# Reading the interface between an antibody Fv and Trm112

The starting design is an antibody Fv that sits on the methyltransferase activator Trm112 through the three loops of its heavy chain (HC), with no steady contact from the light chain (LC). All structures here are models, and computation alone decides whether a change helps, hurts or preserves binding.

Target: MKEDLLDIVCCPLDKHDLTLDADATEDGEVMAGTLTCTDCGETYPIEDGIPNLLPPDMRDDAESASA

Starting design: VH: QVQLVQSGAEVQKPGASVKVSCKASGYTFLLYDTNWVRQATGQGLEWMGWMLPYSGNTGYAQKFQGRVTLTRNTSISTAYMELTSLRSEDTAVYYCATQPSYLRADYRYLMYWGQGTLVTVSS VL: DIQLTQSPSSLSASVGDSVTITCRASQGISRFLAWYQQRPGKVPEVLIYAASTLESGVPSRFSGSGSGTDFTLTISSLQPEDVATYYCQKNYGSLMTFGQGTRLEIK

In silico complex, binder last:
């Protein structure tokens, strides 16, 4: 994930800004980390350079962890 | 492929209500806002409101406050627009249109459009 | 709410001409403006968003500029298929508003 993606995306729940906490970076891209909504506080993981902007109960579905 | 299929044309009398459906396919329904836009014959586009399918939250244009209600049934990926206290000037084609819920304001635009539903209000 | 006023309301031009349509917001909206084309009998389609960013697949003869309150859509080298009504649309804040539209005809 390139950091300039934050200029394009927002929290899908309330449309407020997201902040980035990068855990791992490779070649100028965030490979692991967390996006956090500045208003509702919801978090969205970045894994293998891909942010998951699904609401929490959707990304924990039966093929993964929830459902 | 993204598809928005709206319910068929309606004929209503003044004072009645109408409810138009918009069934979505080809995308994750909960990740896209549903917007409603109408267009009277030979007239411009009027934005009516948006609805976030995940939460059910809505925002309405001031002109339609109190008369429009936007809802959804997430199990069938369907959005609804209900307009009450109909008048002859409500005769228009009503469109549903979507955009990703996660886009910031300067990237928000109505990406996919339904085919439109003609609502005729006449006595 | 913020109002958008387009000028002109209609225009007629020849193939190959350059035309300019303006959109004025009643309050500053930064660059949060999109342009749509609606051909006769069709649903609207986006041309430009963020005031100046061309949507994928839109011909380069379309361009947008402006910020704040004054915005323009320019069509260079007008083509027959450009017969349409053009709308500006703001998406500042949580609410959307369309301009009243500009009808473009080919002589």
């Amino acid at each position: 994930m390139k950091e300039d993606l934050l200029d394009i995306v927002c929290c899908p729940l309330d449309k407020h800004d997201l902040t980035l906490d990068a855990d791992a970076t490779e070649d100028g891209e965030v490979m692991a980390g967390t996006l956090t909504c500045t208003d509702c506080g919801e978090t969205y993981p970045i894994e293998d350079g891909i942010p998951n902007l699904l609401p929490p109960d959707m990304r924990d579905d039966a093929e993964s962890a929830s459902a | 492929q993204v598809q928005l299929v709206q319910s068929g044309a309606e004929v209503q009398k003044p004072g009645a209500s109408v409810k138009v459906s918009c069934k979505a396919s080809g995308y994750t329904f909960l990740l896209y806002d549903t917007n409603w836009v109408r267009q009277a014959t030979g007239q411009g586009l009027e934005w009516m409101g948006w609805m976030l399918p995940y939460s059910g939250n809505t925002g309405y244009a001031q002109k339609f406050q109190g008369r429009v209600t936007l809802t959804r049934n997430t199990s069938i990926s369907t959005a609804y627009m209900e307009l009450t206290s109909l008048r002859s000037e409500d005769t228009a084609v009503y469109y549903c249109a979507t955009q990703p819920s996660y886009l910031r304001a300067d990237y928000r635009y109505l990406m996919y459009w339904g085919q439109g539903t003609l609502v005729t209000v006449s006595s | 709410d913020i109002q958008l006023t387009q000028s002109p309301s209609s225009l007629s031009a020849s193939v190959g001409d350059s035309v300019t349509i303006t959109c004025r917001a009643s309050q500053g909206i930064s660059r949060f403006l999109a342009w749509y084309q609606q051909r006769p009998g069709k649903v609207p389609e986006v041309l430009i968003y963020a005031a100046s960013t061309l949507e994928s697949g839109v011909p380069s003869r379309f361009s947008g500029s402006g910020s704040g309150t004054d915005f323009t859509l320019t069509i260079s080298s007008l083509q027959p298929e450009d017969v349409a009504t053009y709308y500006c649309q703001k998406n500042y804040g949580s609410l959307m508003t369309f301009g009243q539209g500009t009808r473009l005809e080919i002589k």

Numbering runs sequentially along each chain. In CDR-H3, HC Y102 rests on target L53 and makes a backbone hydrogen bond with target C10. HC R104 lies along target D7 through C10, pairs backbones with I8 and forms a salt bridge with D17, while HC Y107 covers target I8. Target K15 forms a salt bridge with HC D33 and touches HC L52 and R108. HC L30 and L31 meet target M58 and L54, respectively, and HC Y54 lies against target L13, P55 and D57, hydrogen bonding to the aspartate.

Each design is built on, and compared with, the best so far, which I call the current lead.

## CDR-H3 along the target backbone

HC Y102→W with HC D106→I is predicted to weaken binding. The model no longer places the Fv reliably, so there are no new contacts to inspect. Tryptophan may be too bulky beside target L53, but the pair also removes a charge at HC 106, which had no steady target contact, and either substitution could be responsible.

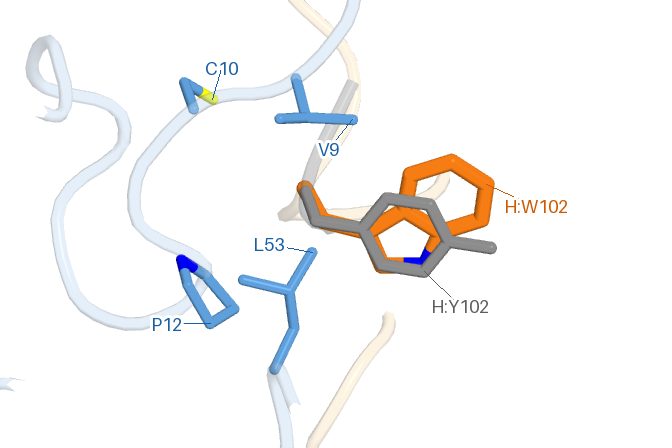
HC Y102→W near target V9, C10, P12 and L53, with the old side chain gray, the new one orange and target residues blue. Throughout, dashed lines are the polar contacts of just the one model drawn; the description keeps to bonds found in a majority of the models.

Combining HC L52→E and HC R104→L is also predicted to weaken binding, again with an uncertain placement. Leucine cannot reproduce the salt bridge to target D17, and glutamate puts a charge where leucine lay against target K15. Both are plausible costs that this design cannot separate.

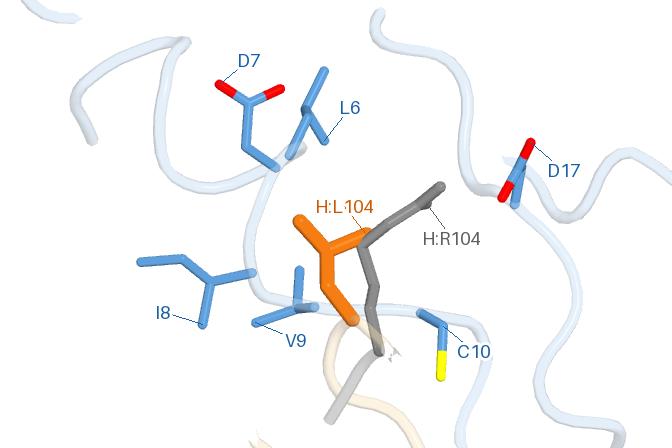
HC R104→L, laid onto the earlier pose, with target L6 through C10 and D17.

## CDR-H1 and CDR-H2 around target L13

With HC L31→Y, predicted binding is essentially unchanged. The ring extends beyond target L54 to L13 and P55, and HC S101 gains a backbone hydrogen bond to target K15. However, HC L30 loses target M58, and HC Y54 loses target P55 and its hydrogen bond to D57. The gains and losses appear to cancel, so leucine stays.

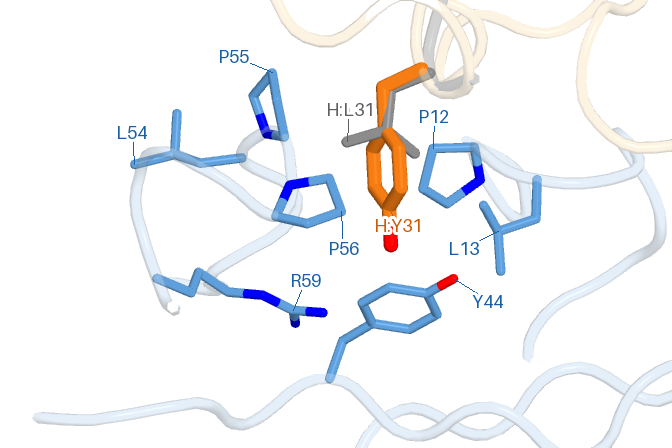
HC L31→Y, with the old binder laid onto the new pose, near target P12, L13, L54 and P55.

HC L52→M is predicted to strengthen binding. Leucine reached only target K15, whereas methionine also touches L13 and D14. Its longer, unbranched side chain probably follows this loop more closely while remaining nonpolar. This design becomes the current lead.

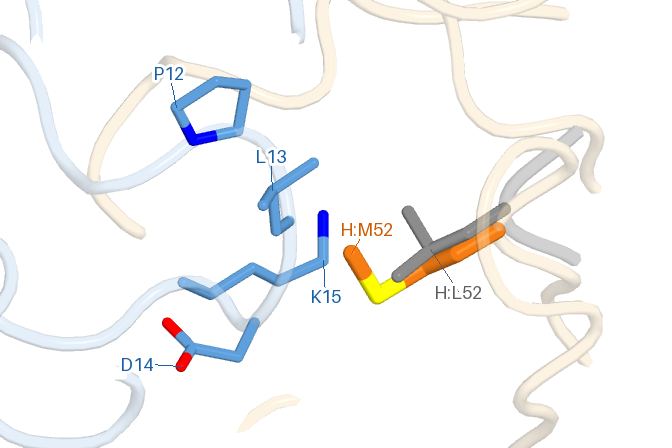
HC L52→M beside target P12, L13, D14 and K15.

## CDR-H3 and the neighboring CDR-H2

Making HC R104→N is predicted to weaken binding. In the current lead, arginine hydrogen bonds to the backbone of target L6 and V9 and reaches D17. Asparagine keeps the contacts with target I8 and finds the backbone of D7, but gives up those longer interactions. Elsewhere, HC T28 loses target M58 and HC Y102 loses target P12. Polarity alone seems a poor replacement for arginine's reach and charge.

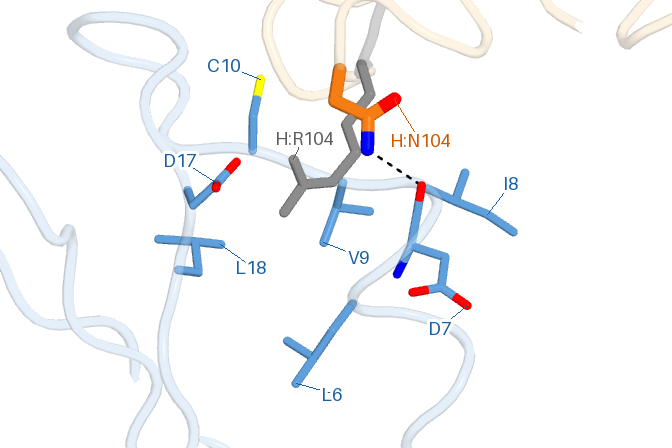
HC R104→N with target L6 through C10, D17 and L18.

The pair HC Y107→E and HC R108→S leaves predicted binding about level. Glutamate still touches target I8. Serine drops the contact with target K15, along with the close approach of like charges, and the backbones of HC P100 and L103 now hydrogen bond to that lysine. HC R104 trades its packing against target D7 for a backbone-directed hydrogen bond, and HC Y102 loses target P12. Relieved repulsion may offset lost packing, and neither substitution is kept.

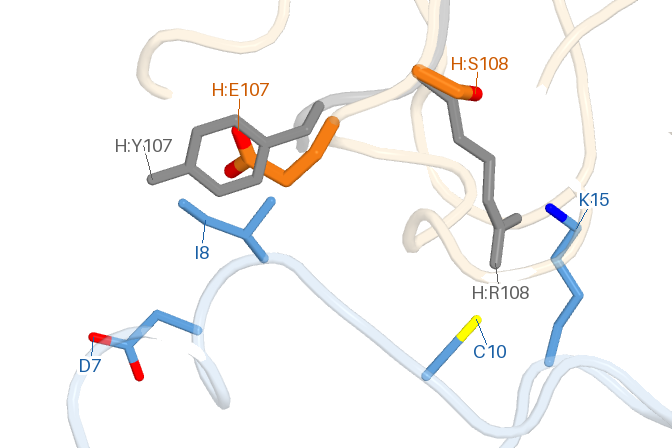
HC Y107→E and R108→S near target D7, I8, C10 and K15.

HC M52→L together with HC Y102→F is predicted to weaken binding. Leucine retreats to target K15 alone, giving up L13 and D14. Phenylalanine keeps target L53 and the C10 backbone bond while exchanging P12 for V9, and HC L31 picks up target M58. Undoing the earlier gain at HC 52 could explain the result, so this says little about phenylalanine itself.

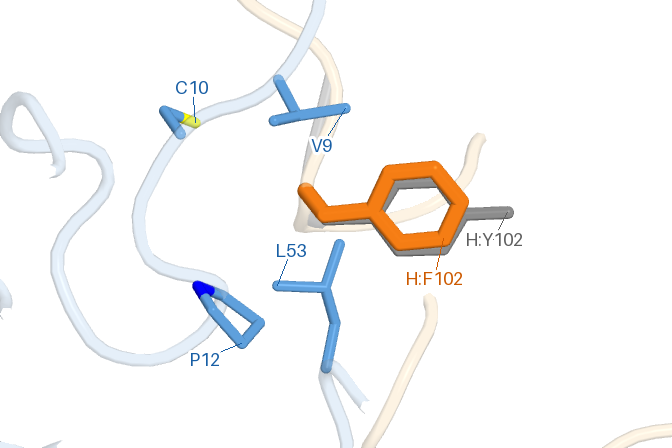
HC Y102→F among target V9, C10, P12 and L53.

## CDR-H1, with CDR-L3 nearby in the Fv

Pairing HC L31→M with LC Y92→D is predicted to strengthen binding, and both enter the current lead. Methionine spreads from target L54 onto L53 and P55, although HC T28 loses target M58 and HC M52 loses target D14. LC 92 has no steady target contact in either form. A flexible nonpolar chain on this hydrophobic patch is an appealing explanation, but the LC substitution may contribute indirectly.

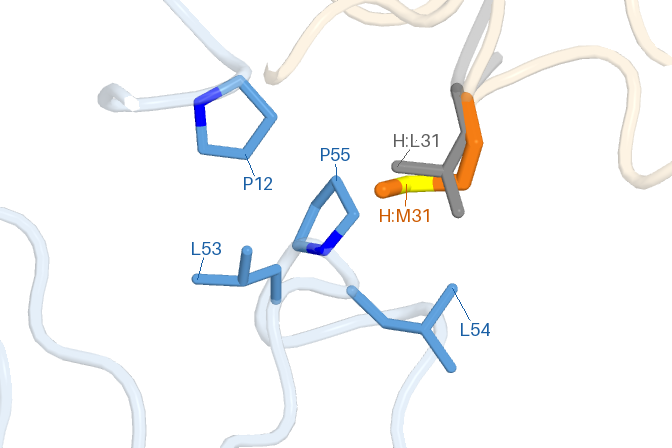
HC L31→M against target P12, L53, L54 and P55.

HC D33→F is predicted to weaken binding sharply. The ring still touches target K15, but the salt bridge is gone. HC M52 loses target L13 and K15, and HC S101 loses its backbone hydrogen bond to the lysine. New contacts from HC M31 to target P12 and M58, and from HC S101 to the P12 backbone, do not compensate. The likely lesson is that K15 needs a negative partner when the antibody surrounds it.

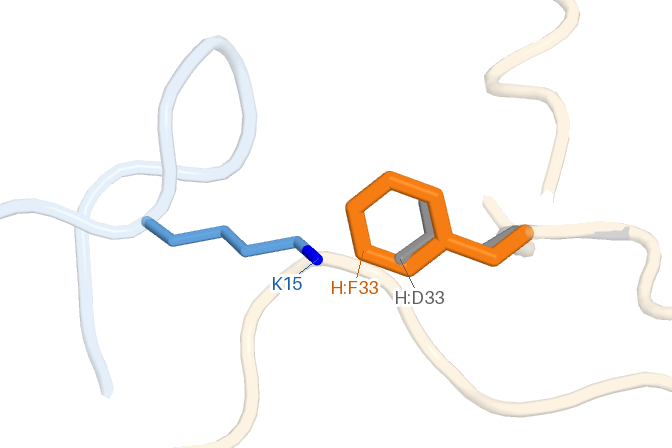
HC D33→F beside target K15.

## Along the CDR-H3 loop

For HC Y107→L, the prediction is weaker binding. Both side chains touch target I8, so the contacts do not explain the difference. Nor is an aromatic ring clearly required, since glutamate was tolerated here alongside HC R108→S.

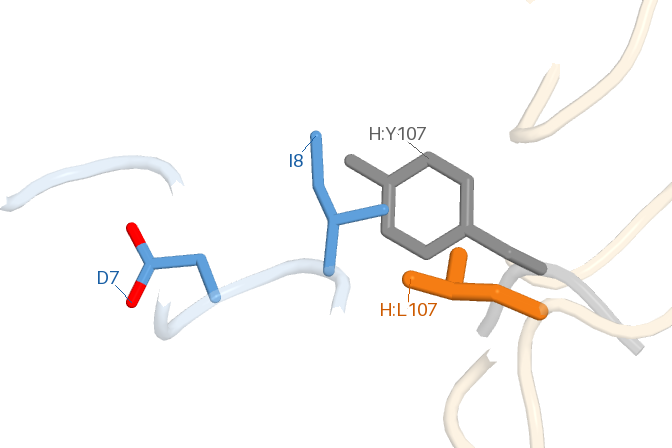
HC Y107→L near target D7 and I8.

HC Q99→Y is predicted to strengthen binding and joins the current lead. Neither residue makes steady contact with the target. Elsewhere, HC M31 gains target P12 and HC Y54 stops packing against target D57. Tyrosine might support the base of CDR-H3, though the contacts alone cannot establish that.

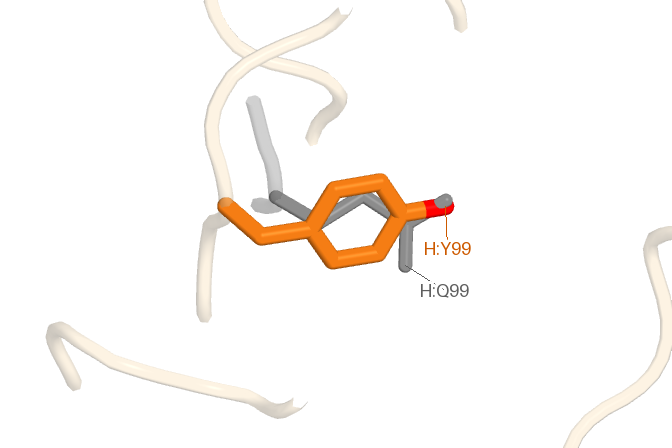
HC Q99→Y, with no target residue close enough to be drawn.

A large loss of binding is predicted for HC Y102→R. Tyrosine lay against target V9 and L53 and held the backbone bond to C10, while the arginine design has no dependable placement. Putting a positive charge against those nonpolar side chains is probably costly.

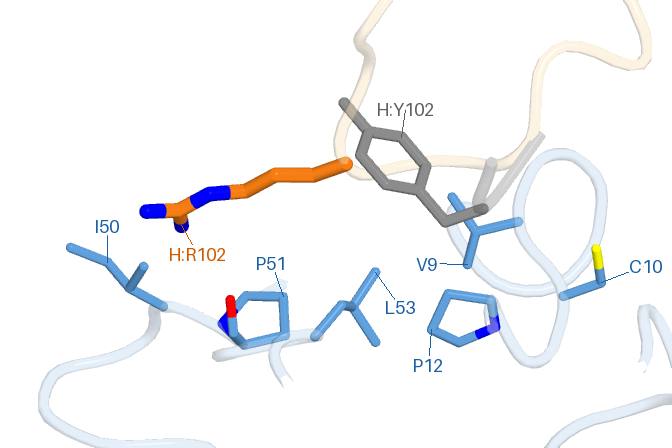
HC Y102→R, laid onto the earlier pose, near target V9, C10, P12, I50, P51 and L53.

## The target M58 edge and the CDR-H3 contacts

HC L30→Y makes little difference to predicted binding. Tyrosine touches target M58 just as leucine does. HC M31 exchanges target P12 for L53, and HC Y54 regains its packing against target D57. The larger ring finds no additional partner, and the current lead keeps leucine.

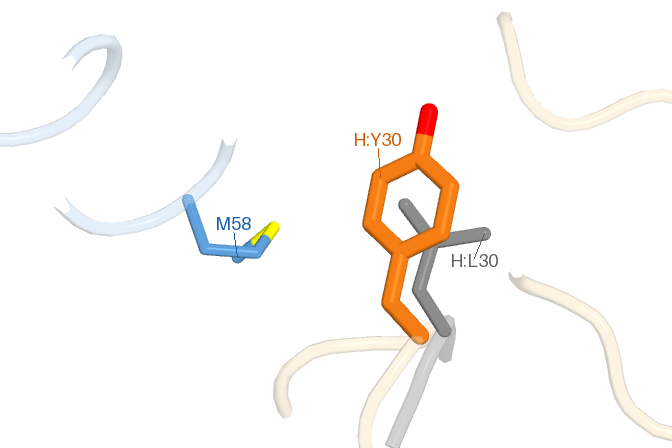
HC L30→Y beside target M58.

HC Y102→F with LC L95→S is predicted to strengthen binding, and both are carried forward. Phenylalanine preserves the contacts with target V9 and L53 and the backbone bond to C10, while LC 95 makes no steady target contact before or after. Dropping the hydroxyl may suit this nonpolar spot, but the contacts do not show which substitution helps. Unlike the earlier phenylalanine design, this one retains HC M52.

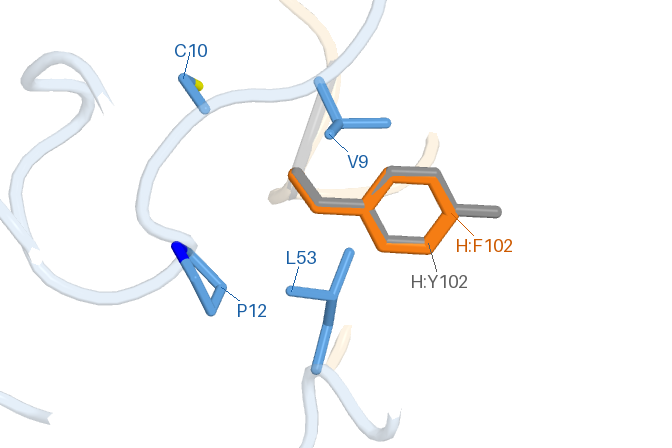
HC Y102→F with target V9, C10, P12 and L53.

Together, HC L30→P and HC R104→Y are predicted to weaken binding greatly, and the model cannot settle on a placement. Tyrosine lacks the charge for target D17 and is unlikely to copy arginine's hydrogen bonds to the L6 and V9 backbone. Proline could also distort CDR-H1 near target M58, so the blame cannot be assigned to either alone.

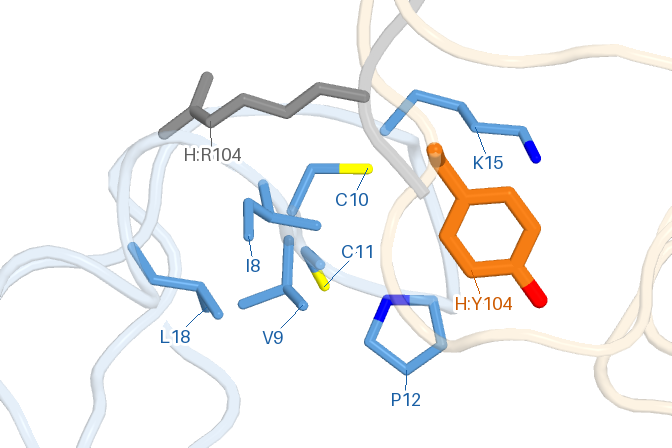
HC R104→Y, laid onto the earlier pose, near target I8 through P12, K15 and L18.

The design carrying HC Y54→F and HC F102→S is predicted to bind more weakly. At HC 54, phenylalanine keeps target L13 and P55 but loses M58 and D57, including the hydrogen bond. At HC 102, serine keeps the backbone bond to target C10 but no longer reaches V9 or L53. Either loss could matter.

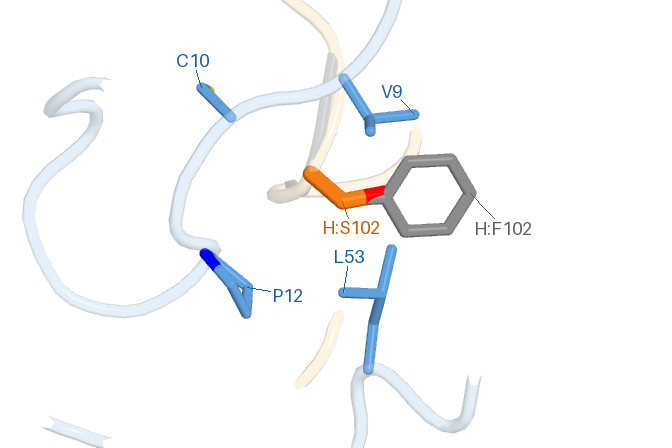
HC F102→S near target V9, C10, P12 and L53.

HC R108→P is predicted to weaken binding substantially. It removes both the packing and the like-charge approach at target K15, while HC M52 gains target D14 and HC L103 gains a backbone hydrogen bond to K15. Serine also abandoned the lysine, in a paired design with no net penalty, so I suspect proline's backbone restriction more than the missing arginine.

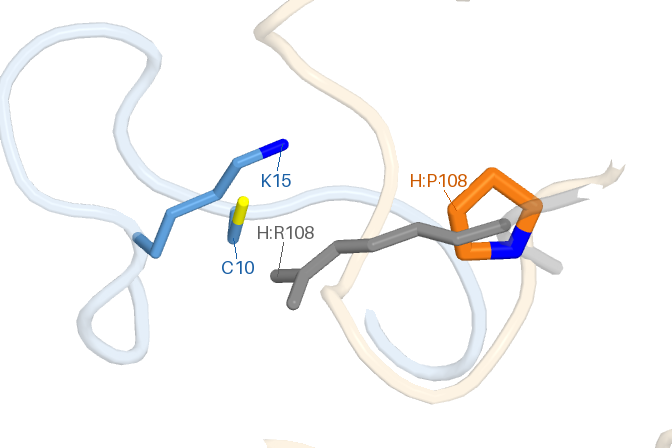
HC R108→P near target C10 and K15.

## What Trm112 asks of a binder

The best design carries HC L31→M, L52→M, Q99→Y and Y102→F, plus LC Y92→D and L95→S. It is predicted to bind far more strongly than the starting design, with a confidently modelled interface.

Final design: VH: QVQLVQSGAEVQKPGASVKVSCKASGYTFLMYDTNWVRQATGQGLEWMGWMMPYSGNTGYAQKFQGRVTLTRNTSISTAYMELTSLRSEDTAVYYCATYPSFLRADYRYLMYWGQGTLVTVSS VL: DIQLTQSPSSLSASVGDSVTITCRASQGISRFLAWYQQRPGKVPEVLIYAASTLESGVPSRFSGSGSGTDFTLTISSLQPEDVATYYCQKNDGSSMTFGQGTRLEIK

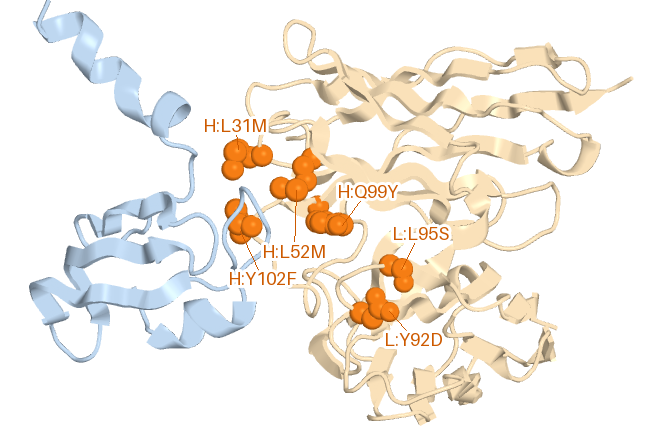
The whole final complex, with the target pale blue, the binder pale orange and side chains that differ from the start as orange spheres.

The predictions favor keeping the charged anchors: aspartate at HC 33 for target K15, and arginine at HC 104 for target D17 and the backbone at L6 and V9. They also favor a CDR-H3 that pairs backbones with target I8 and C10, with phenylalanine or tyrosine at HC 102 covering target V9 and L53.

Around these anchors, flexible nonpolar side chains fare well. Methionine at HC 52 spans target L13 and K15, and methionine at HC 31, introduced with an LC substitution, covers target P12, L54, P55 and M58. The best design retains tyrosine at HC 54 for target D57 and at HC 107 for target I8. Tyrosine at HC 99 is favored despite making no steady target contact.

The predictions argue against a bulky hydrophobe at HC 33, a positive charge at HC 102, a short neutral residue at HC 104, leucine at HC 107 and proline at HC 108. Larger rings at HC 30 or 31 bring no predicted gain.